# Edits to a minibinder against an actinomycete polyketide cyclase

The target was a polyketide cyclase from Actinomycetes, possibly a single domain of a larger protein. The site combined a strand carrying arginine and acidic side chains, a loop running from aspartate into hydrophobic residues, and a neighboring helical surface presenting methionine, threonine, leucine and histidine.

Target sequence: MRIRVAAAIAATPEQVWRVLIDVPRYRRWHPTLELLDGPPAGHLAPGAVLRWRANQGTPTEREFDVTVTEVTEPLTLAWEGGDPGIFFGHHSFTVVPEGDGTRLVDEEVFSGAMAQTLLAEHRTALEAEYHAGAAALKAVVEQQNPQRTI

The 67-residue starting minibinder: GIDHLEQLKNVKAFIPPPQKEIIQEVIDVYENGSKEELLKLLKELSQDDKIPKEYRELYDYIFEQLK

A model of the two together, with the target as the first chain:
């Protein structure tokens, strides 16, 4: 079971990466995610535990822990969490050079007893959330790299 | 370890009635009841043919982890 979204970003992979790995700052720009606990910026590494709050003030508000599984600068950030018997997600962000810019791929693979049921009902809403997250990352990164030429 | 209570709370956010209320009852017993009460409730739910299969598997999984 998979959700995959992508966005073209008018910035270098390194510029995208710098915003992507700065998880404490997500609360300033990310539409749904706020970091409640985790390492400071620049200390994100495999094995680190991140505690997220998602969708504060909505019916789908939740808090959850994930464990970072990959930090390969400037290419891949991945984490995973949940219960393998109930509902488990492996979430990856891939930063791919594309022309003078970047293609961001945001993908999550779901497993567990509830995965098929939850995605049958909620796939469209989750895809919209991931699209909104990718769009917000694009906007922040492009604001830091405005299109001005002299 | 896995925190089954936290996972139940997170799954409940996406689940419609009547299964949402049943999961809330499990959460309430988890927080406020005894382990014996929780295991009894989980076992009853896992064997209830009126409960959809995927939810019965959920309750059986948690029962097996906690028993």
């Amino acid at each position: 079971m998979r959700i995959r979204v992508a966005a073209a970003i008018a910035a270098t992979p390194e510029q995208v990466w710098r915003v992507l790995i700065d998880v404490p700052r997500y609360r300033r720009w990310h539409p749904t995610l706020e970091l409640l606990d985790g390492p400071p910026a620049g200390h994100l590494a495999p094995g680190a535990v991140l505690r997220w709050r998602a969708n504060q003030g909505t019916p789908t508000e939740r808090e959850f822990d994930v464990t970072v599984t990959e930090v390969t600068e400037p290419l891949t950030l991945a984490w995973e969490g949940g219960d393998p018997g109930i509902f488990f997600g492996h979430h990856s962000f891939t930063v791919v050079p594309e022309g003078d810019g970047t293609r961001l791929v945001d993908e999550e693979v779901f497993s567990g007893a509830m995965a098929q049921t939850l995605l049958a009902e909620h796939r469209t809403a989750l895809e919209a959330e991931y699209h909104a997250g990718a769009a917000a990352l694009k906007a922040v990164v492009e604001q830091q790299n405005p299109q001005r030429t002299i | 370890g896995i925190d089954h209570l936290e996972q139940l709370k997170n799954v409940k956010a996406f689940i419609p009635p009547p299964q949402k209320e049943i999961i809330q009852e499990v959460i309430d017993v988890y927080e406020n009841g005894s382990k014996e009460e929780l295991l009894k409730l989980l076992k009853e739910l896992s064997q209830d043919d009126k409960i959809p299969k995927e939810y019965r598997e959920l309750y059986d999984y948690i029962f097996e982890q906690l028993k």

All structures were predicted, and every change in binding was a computational estimate rather than a measurement.

The binder approached mainly through its first and fourth helices. The first ran past the target's D83–F87 loop toward target R62 and H122, while the fourth faced the same loop and target M114 and T117. Each design was made from, and compared with, the best one so far, called the baseline. Edits always name binder residues.

## N10M, F14I and I62V

Together, N10M, F14I and I62V were predicted to be neutral. In the first helix, M10 traded a hydrogen bond to the target's E63 backbone for contact with target F87. I14 reached target L118 and stayed beside H122, but lost the phenylalanine's contacts with T60 and R62 and its backbone hydrogen bond to H122. In the fourth helix, V62 only grazed target I86. New hydrophobic contacts may have offset the losses. The starting design remained the baseline.

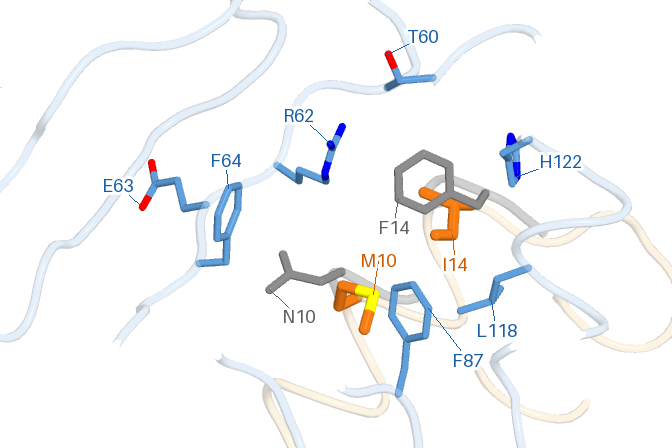
F14I and N10M near target R62, E63, F87, L118 and H122, with old side chains in gray, new ones in orange and target residues in blue. Throughout, dashed lines are the polar contacts of just the one model drawn; the text follows the consensus of the predictions, so the two can differ.

## I2T, N10D and I15V

Combining I2T, N10D and I15V left predicted binding about the same. T2, near the N-terminus, still rested against target D83. D10 had no lasting contact, and the shorter V15 only brushed target L118 and M114. Binder V11 gained contact with M114, while binder E6 lost its salt bridge to target R51 along with its proximity to the like-charged D65. These shifts may have balanced out, and none of the edits was kept.

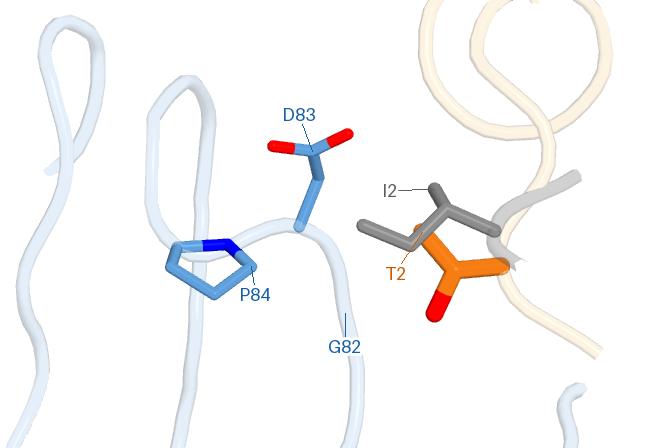
I2T beside target G82, D83 and P84.

## Y61E

Y61E was predicted to weaken binding. The tyrosine, in the fourth helix, had lain against target D83, G85 and I86 and formed a hydrogen bond to D83. The variant could not be placed reliably, so its contacts were unknown. Glutamate plausibly suffered both from losing the ring and from bringing negative charge toward an aspartate. Y61 was retained.

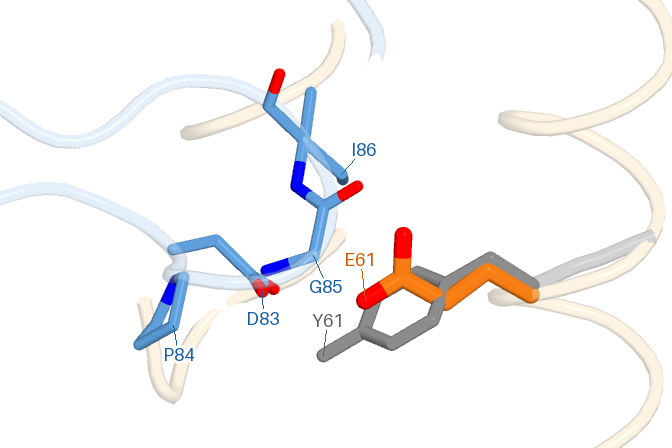
Y61E, laid onto the earlier design's pose, beside target D83, P84, G85 and I86.

## E6T, Q7D and F14V

The first-helix edits E6T, Q7D and F14V were computed to be unfavorable as a set. E6 had paired with target R51, Q7 had fitted against the target loop and hydrogen-bonded to the F87 backbone, and F14 had spanned target T60, R62 and H122. No dependable arrangement emerged for the variant. A lost salt bridge, an added charge near target D83 or a missing ring could each have contributed. The baseline stood.

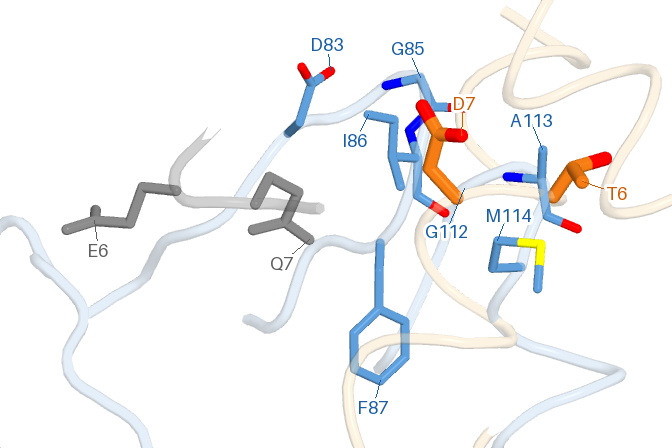
Q7D and E6T, laid onto the earlier design's pose, with target D83, I86, F87 and M114.

## A13L

With A13L, predicted binding was much stronger. The alanine, late in the first helix, had scarcely reached target P59, T60 and E61. Leucine settled against target T60 and R62, and binder N10 also gained contact with R62. Binder E6 no longer sat close to target D65.

Threonine's methyl group and the hydrocarbon stem of arginine offer nonpolar surface even in a polar region, and the larger side chain probably took advantage of it. This design became the baseline.

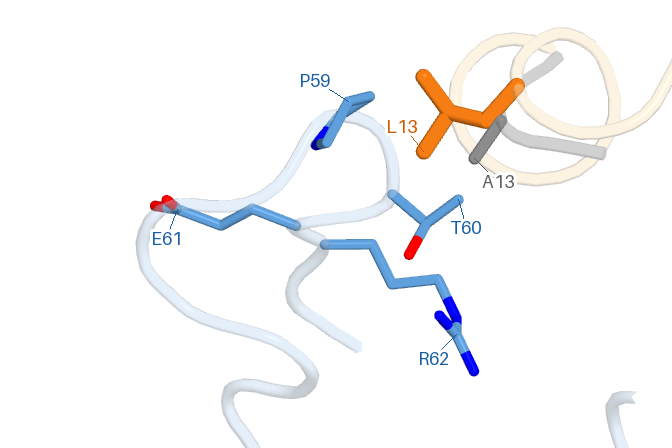
A13L beside target P59, T60, E61 and R62.

## I2V, E54Q and Y61N

A design carrying I2V, E54Q and Y61N had far weaker predicted binding. I2 had touched target D83, E54 in the fourth helix had hydrogen-bonded to target T117, and Y61 had covered part of the target loop. The variant's position on the target was uncertain. Losing the tyrosine was a likely contributor, given Y61E, but the effects could not be separated. All three edits were discarded.

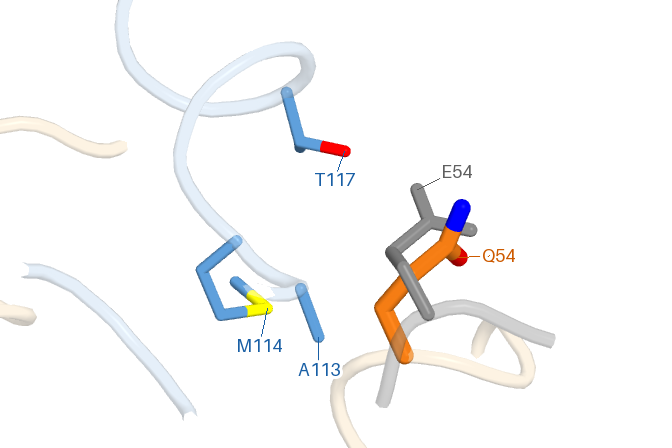
E54Q near target A113, M114 and T117.

## Y61F

Y61F was predicted to be strongly deleterious. Phenylalanine preserved the ring's contacts with target D83, G85 and I86, but the hydrogen bond to D83 disappeared. Because the two side chains differ only by a hydroxyl, the comparison suggested that donating this bond to the aspartate was central to the tyrosine's role. Y61 stayed.

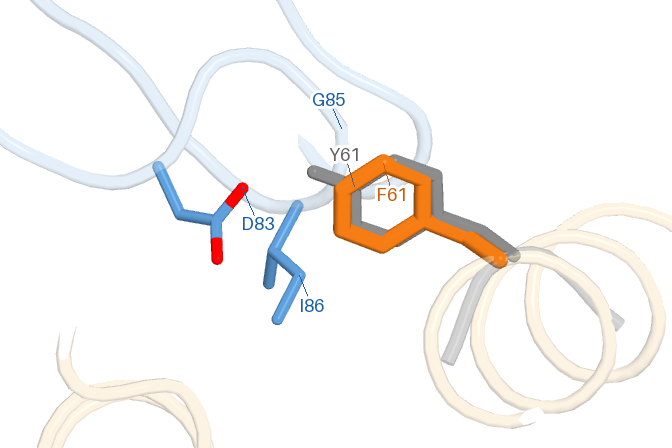
Y61F against target D83, G85 and I86.

## N10D

On its own, N10D was computed to be highly unfavorable. Asparagine had touched target R62 and hydrogen-bonded to the E63 backbone, whereas aspartate made only glancing contact with either. Binder I2 lost target D83 and binder E6 lost its salt bridge, although binder Q7 gained a hydrogen bond to the D83 backbone.

Aspartate lacks the amide's donor group, which may explain the lost bond. Yet N10D had been tolerated alongside I2T and I15V, before A13L, so its cost appeared to depend on context. It was not adopted.

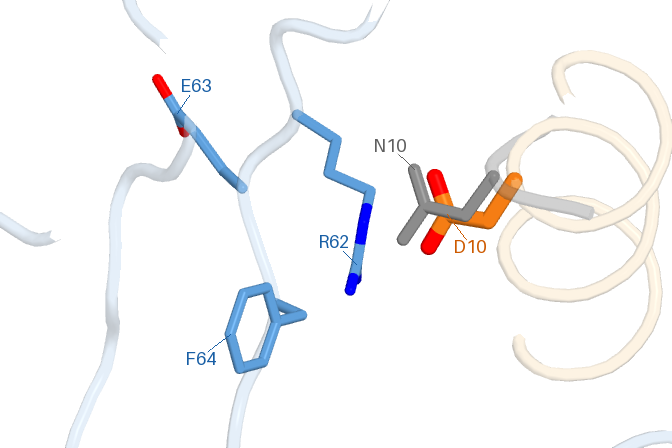
N10D beside target R62, E63 and F64.

## Y55L

Y55L was predicted to weaken binding greatly. The fourth-helix tyrosine had leaned on target M114, and the leucine variant had no well-defined placement. Aromatic rings pair well with methionine, so leucine may have been too short or the wrong shape, though an effect on the binder's own fold was also possible. The baseline kept Y55.

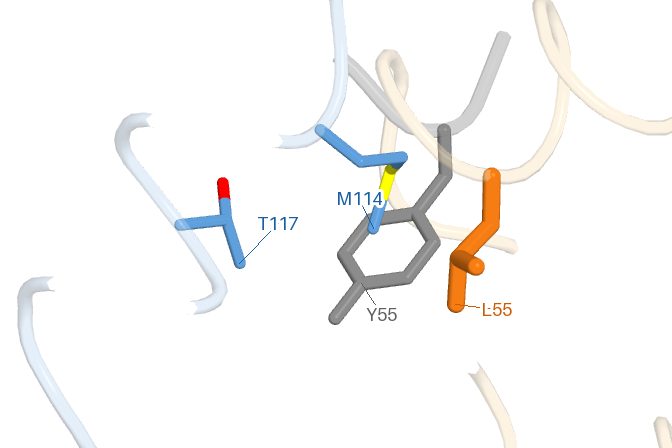
Y55L near target M114 and T117.

## L58M

L58M was predicted to be beneficial. Both side chains lay against target I86 and M114, linking the loop to the helical surface. One turn away, binder E54 gained contact with target M114 and T117. With the partners of position 58 unchanged, the explanation was tentative: flexible, unbranched methionine may have let the fourth helix sit more snugly. L58M joined A13L in the baseline.

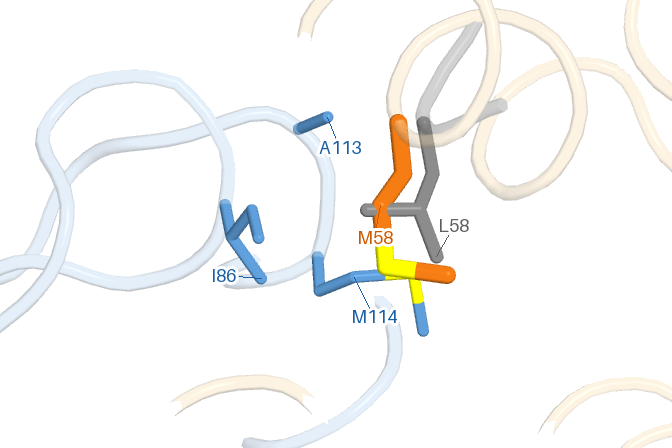
L58M near target I86, A113 and M114.

## Q7F, I15V and M58A

Predicted binding was weaker after Q7F, I15V and M58A. F7 touched target G82, D83, I86 and F87 but could not make the glutamine's hydrogen bond. V15 largely withdrew from target L118. A58 still met target I86 and M114, though with only a methyl group. Reduced hydrophobic bulk at 15 and 58, or crowding at 7, could have been responsible. The edits were dropped.

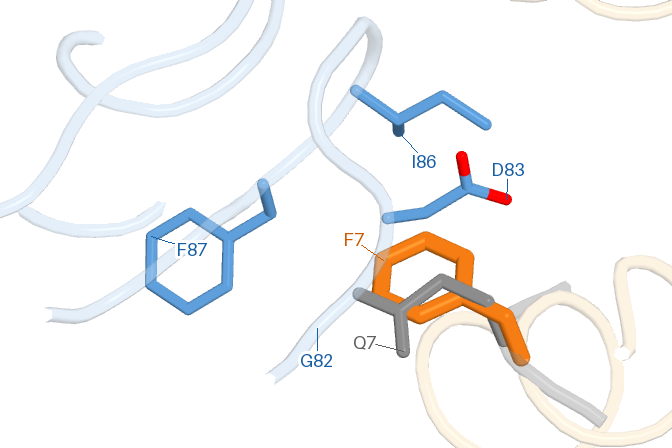
Q7F beside target G82, D83, I86 and F87.

## Q47E

Q47E was predicted to be neutral. Neither residue at this third-helix position engaged the target persistently, so the added charge presumably lay too far from the site to matter. The baseline was unchanged.

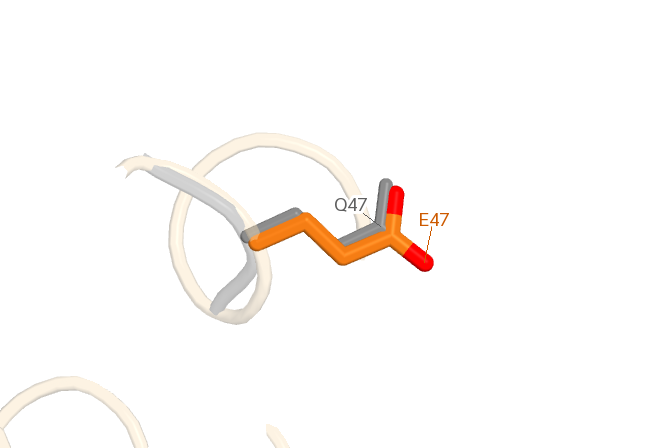
Q47E, with no target residue near enough to be drawn.

## F14M

Replacing the ring through F14M was predicted to be markedly deleterious. Methionine kept the contact and backbone hydrogen bond with target H122 and reached L118, but let go of T60 and R62. Around it, binder N10 lost contact with target R62, V11 with L118, and L13 with T60.

The ring may have helped seat this whole stretch of helix. F14I had been tolerated in a combination that predated A13L, so phenylalanine may have mattered most with L13 beside it. F14 was retained.

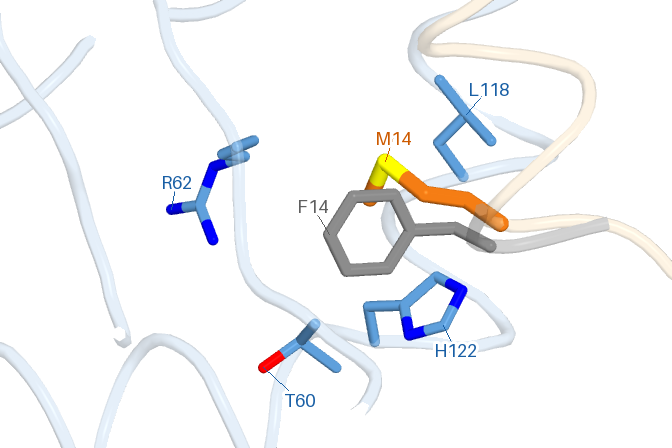
F14M among target T60, R62, L118 and H122.

## Q7V

Q7V made little difference to predicted binding. Valine kept the contacts with target G82, D83 and I86 but gave up the hydrogen bond to the F87 backbone. Binder V11 now reached F87, while binder E54 lost its close fit against target M114 and T117. The glutamine's bond thus seemed replaceable, perhaps by nonpolar contact. The baseline kept Q7.

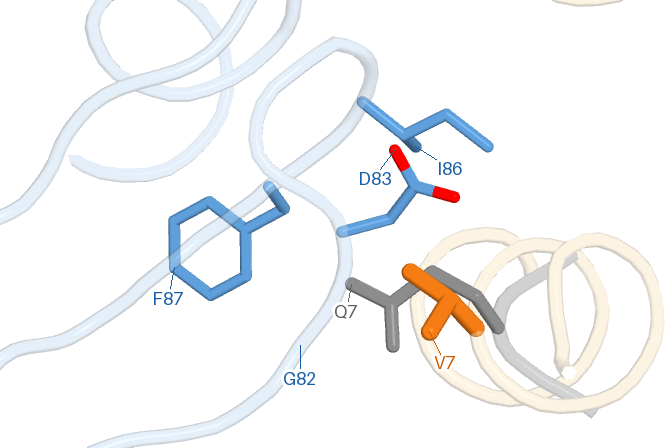
Q7V beside target G82, D83, I86 and F87.

## I23M

I23M was computed to be neither favorable nor unfavorable. This second-helix position had no stable contact with the target before or after. Binder I15 lost contact with target L118, at no evident cost. The edit was not carried forward.

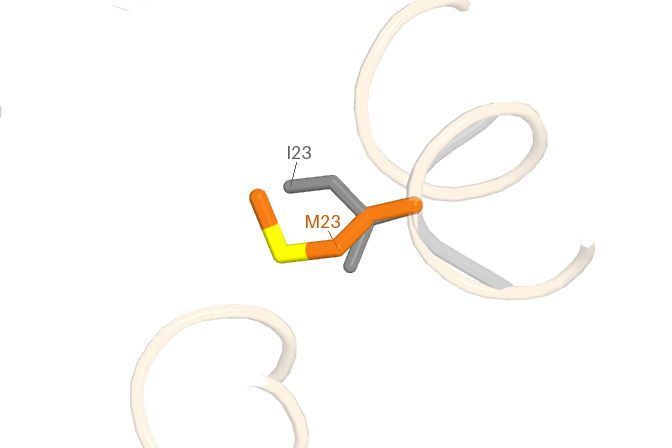
I23M, with no target residue within drawing range.

## Q7V, E54P and I62L

Made together, Q7V, E54P and I62L were predicted to strengthen binding. V7 again lay against the target loop, and binder V11 again reached target F87. P54 gave up the hydrogen bond to target T117 and only skimmed A113, M114 and T117. L62 met target I86, as isoleucine had.

Since Q7V alone had been neutral, the gain probably involved E54P, I62L or an interplay among the edits. Proline might have steadied the start of the fourth helix, and leucine might have fitted I86 better, but the contacts did not settle the matter. All three entered the baseline.

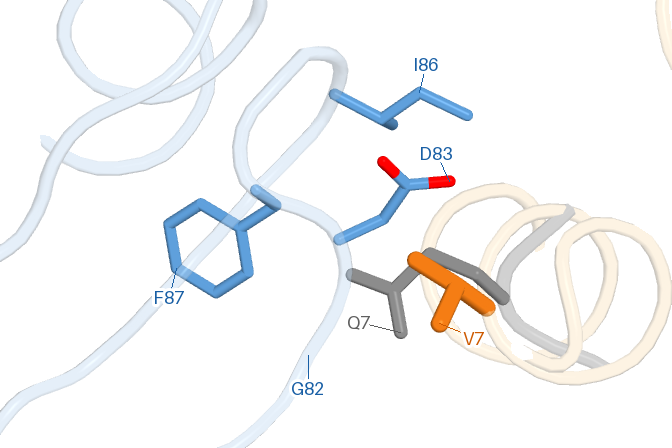
Q7V, from the combined design, with target G82, D83, I86 and F87.

## E57I

Predicted binding was essentially unchanged by E57I. The fourth-helix glutamate had only grazed target A113, and isoleucine made firmer contact. An alanine at the rim of the site presumably offered too little surface to reward it. The baseline kept E57.

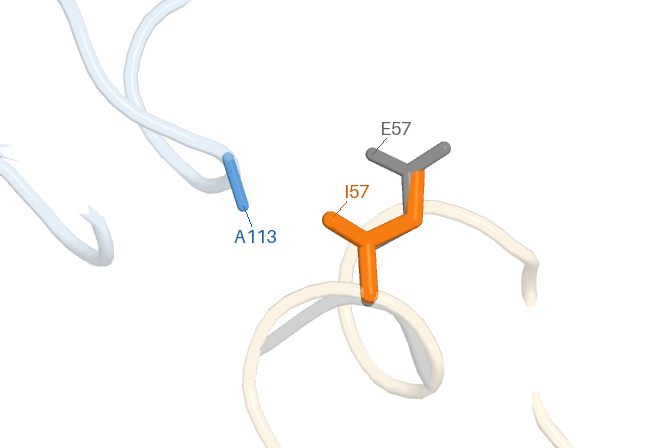
E57I beside target A113.

## Y30A

Y30A was predicted to be neutral. Neither side chain at this second-helix position made sustained contact with the target, which probably explained why removing a whole ring mattered so little. The edit was not kept.

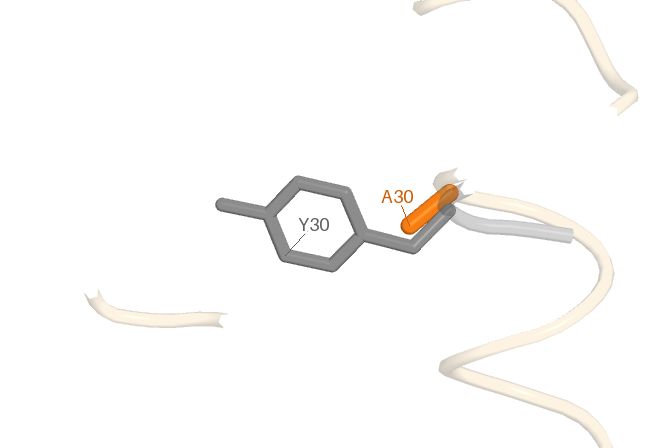
Y30A, with no target residue close enough to appear.

## The resulting design

The best design carried Q7V, A13L, E54P, L58M and I62L. Its interface was modelled with confidence, and its predicted binding was far stronger than that of the start.

Final sequence: GIDHLEVLKNVKLFIPPPQKEIIQEVIDVYENGSKEELLKLLKELSQDDKIPKPYREMYDYLFEQLK

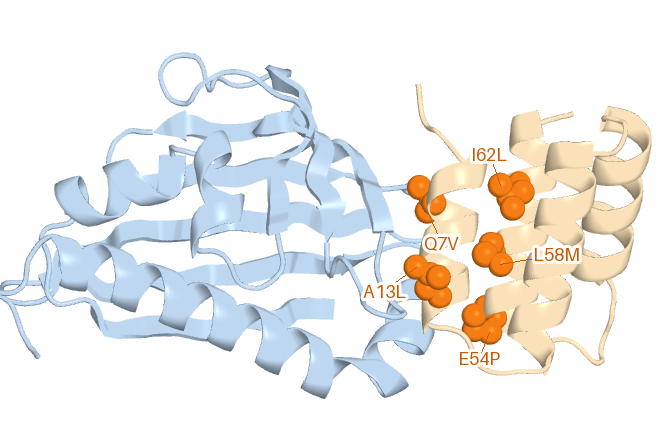
The final complex, with the target in pale blue, the binder in pale orange and side chains that differ from the start as orange spheres.

## What this target wants from a binder

The predictions favored nonpolar coverage from two helices, together with well-placed hydrogen bonds. On the binder's fourth helix, they favored tyrosine at 61 for its bond to target D83, tyrosine at 55 against target M114, and methionine at 58 between target I86 and M114. On the first helix, they favored leucine at 13 over target T60 and R62, supported by phenylalanine at 14 reaching target H122 and asparagine at 10 bonding to the target's E63 backbone.

Binder position 7 accepted glutamine or valine, while P54 and L62 were supported only in combination with V7. Edits at binder positions 23, 30 and 47, away from the site, and at 57 on its rim offered no predicted gain.

The predictions argued against removing the Y61 hydroxyl, placing an acid at 61 or exchanging Y55 for leucine. With L13 in place, they also disfavored aspartate at 10 and methionine at 14.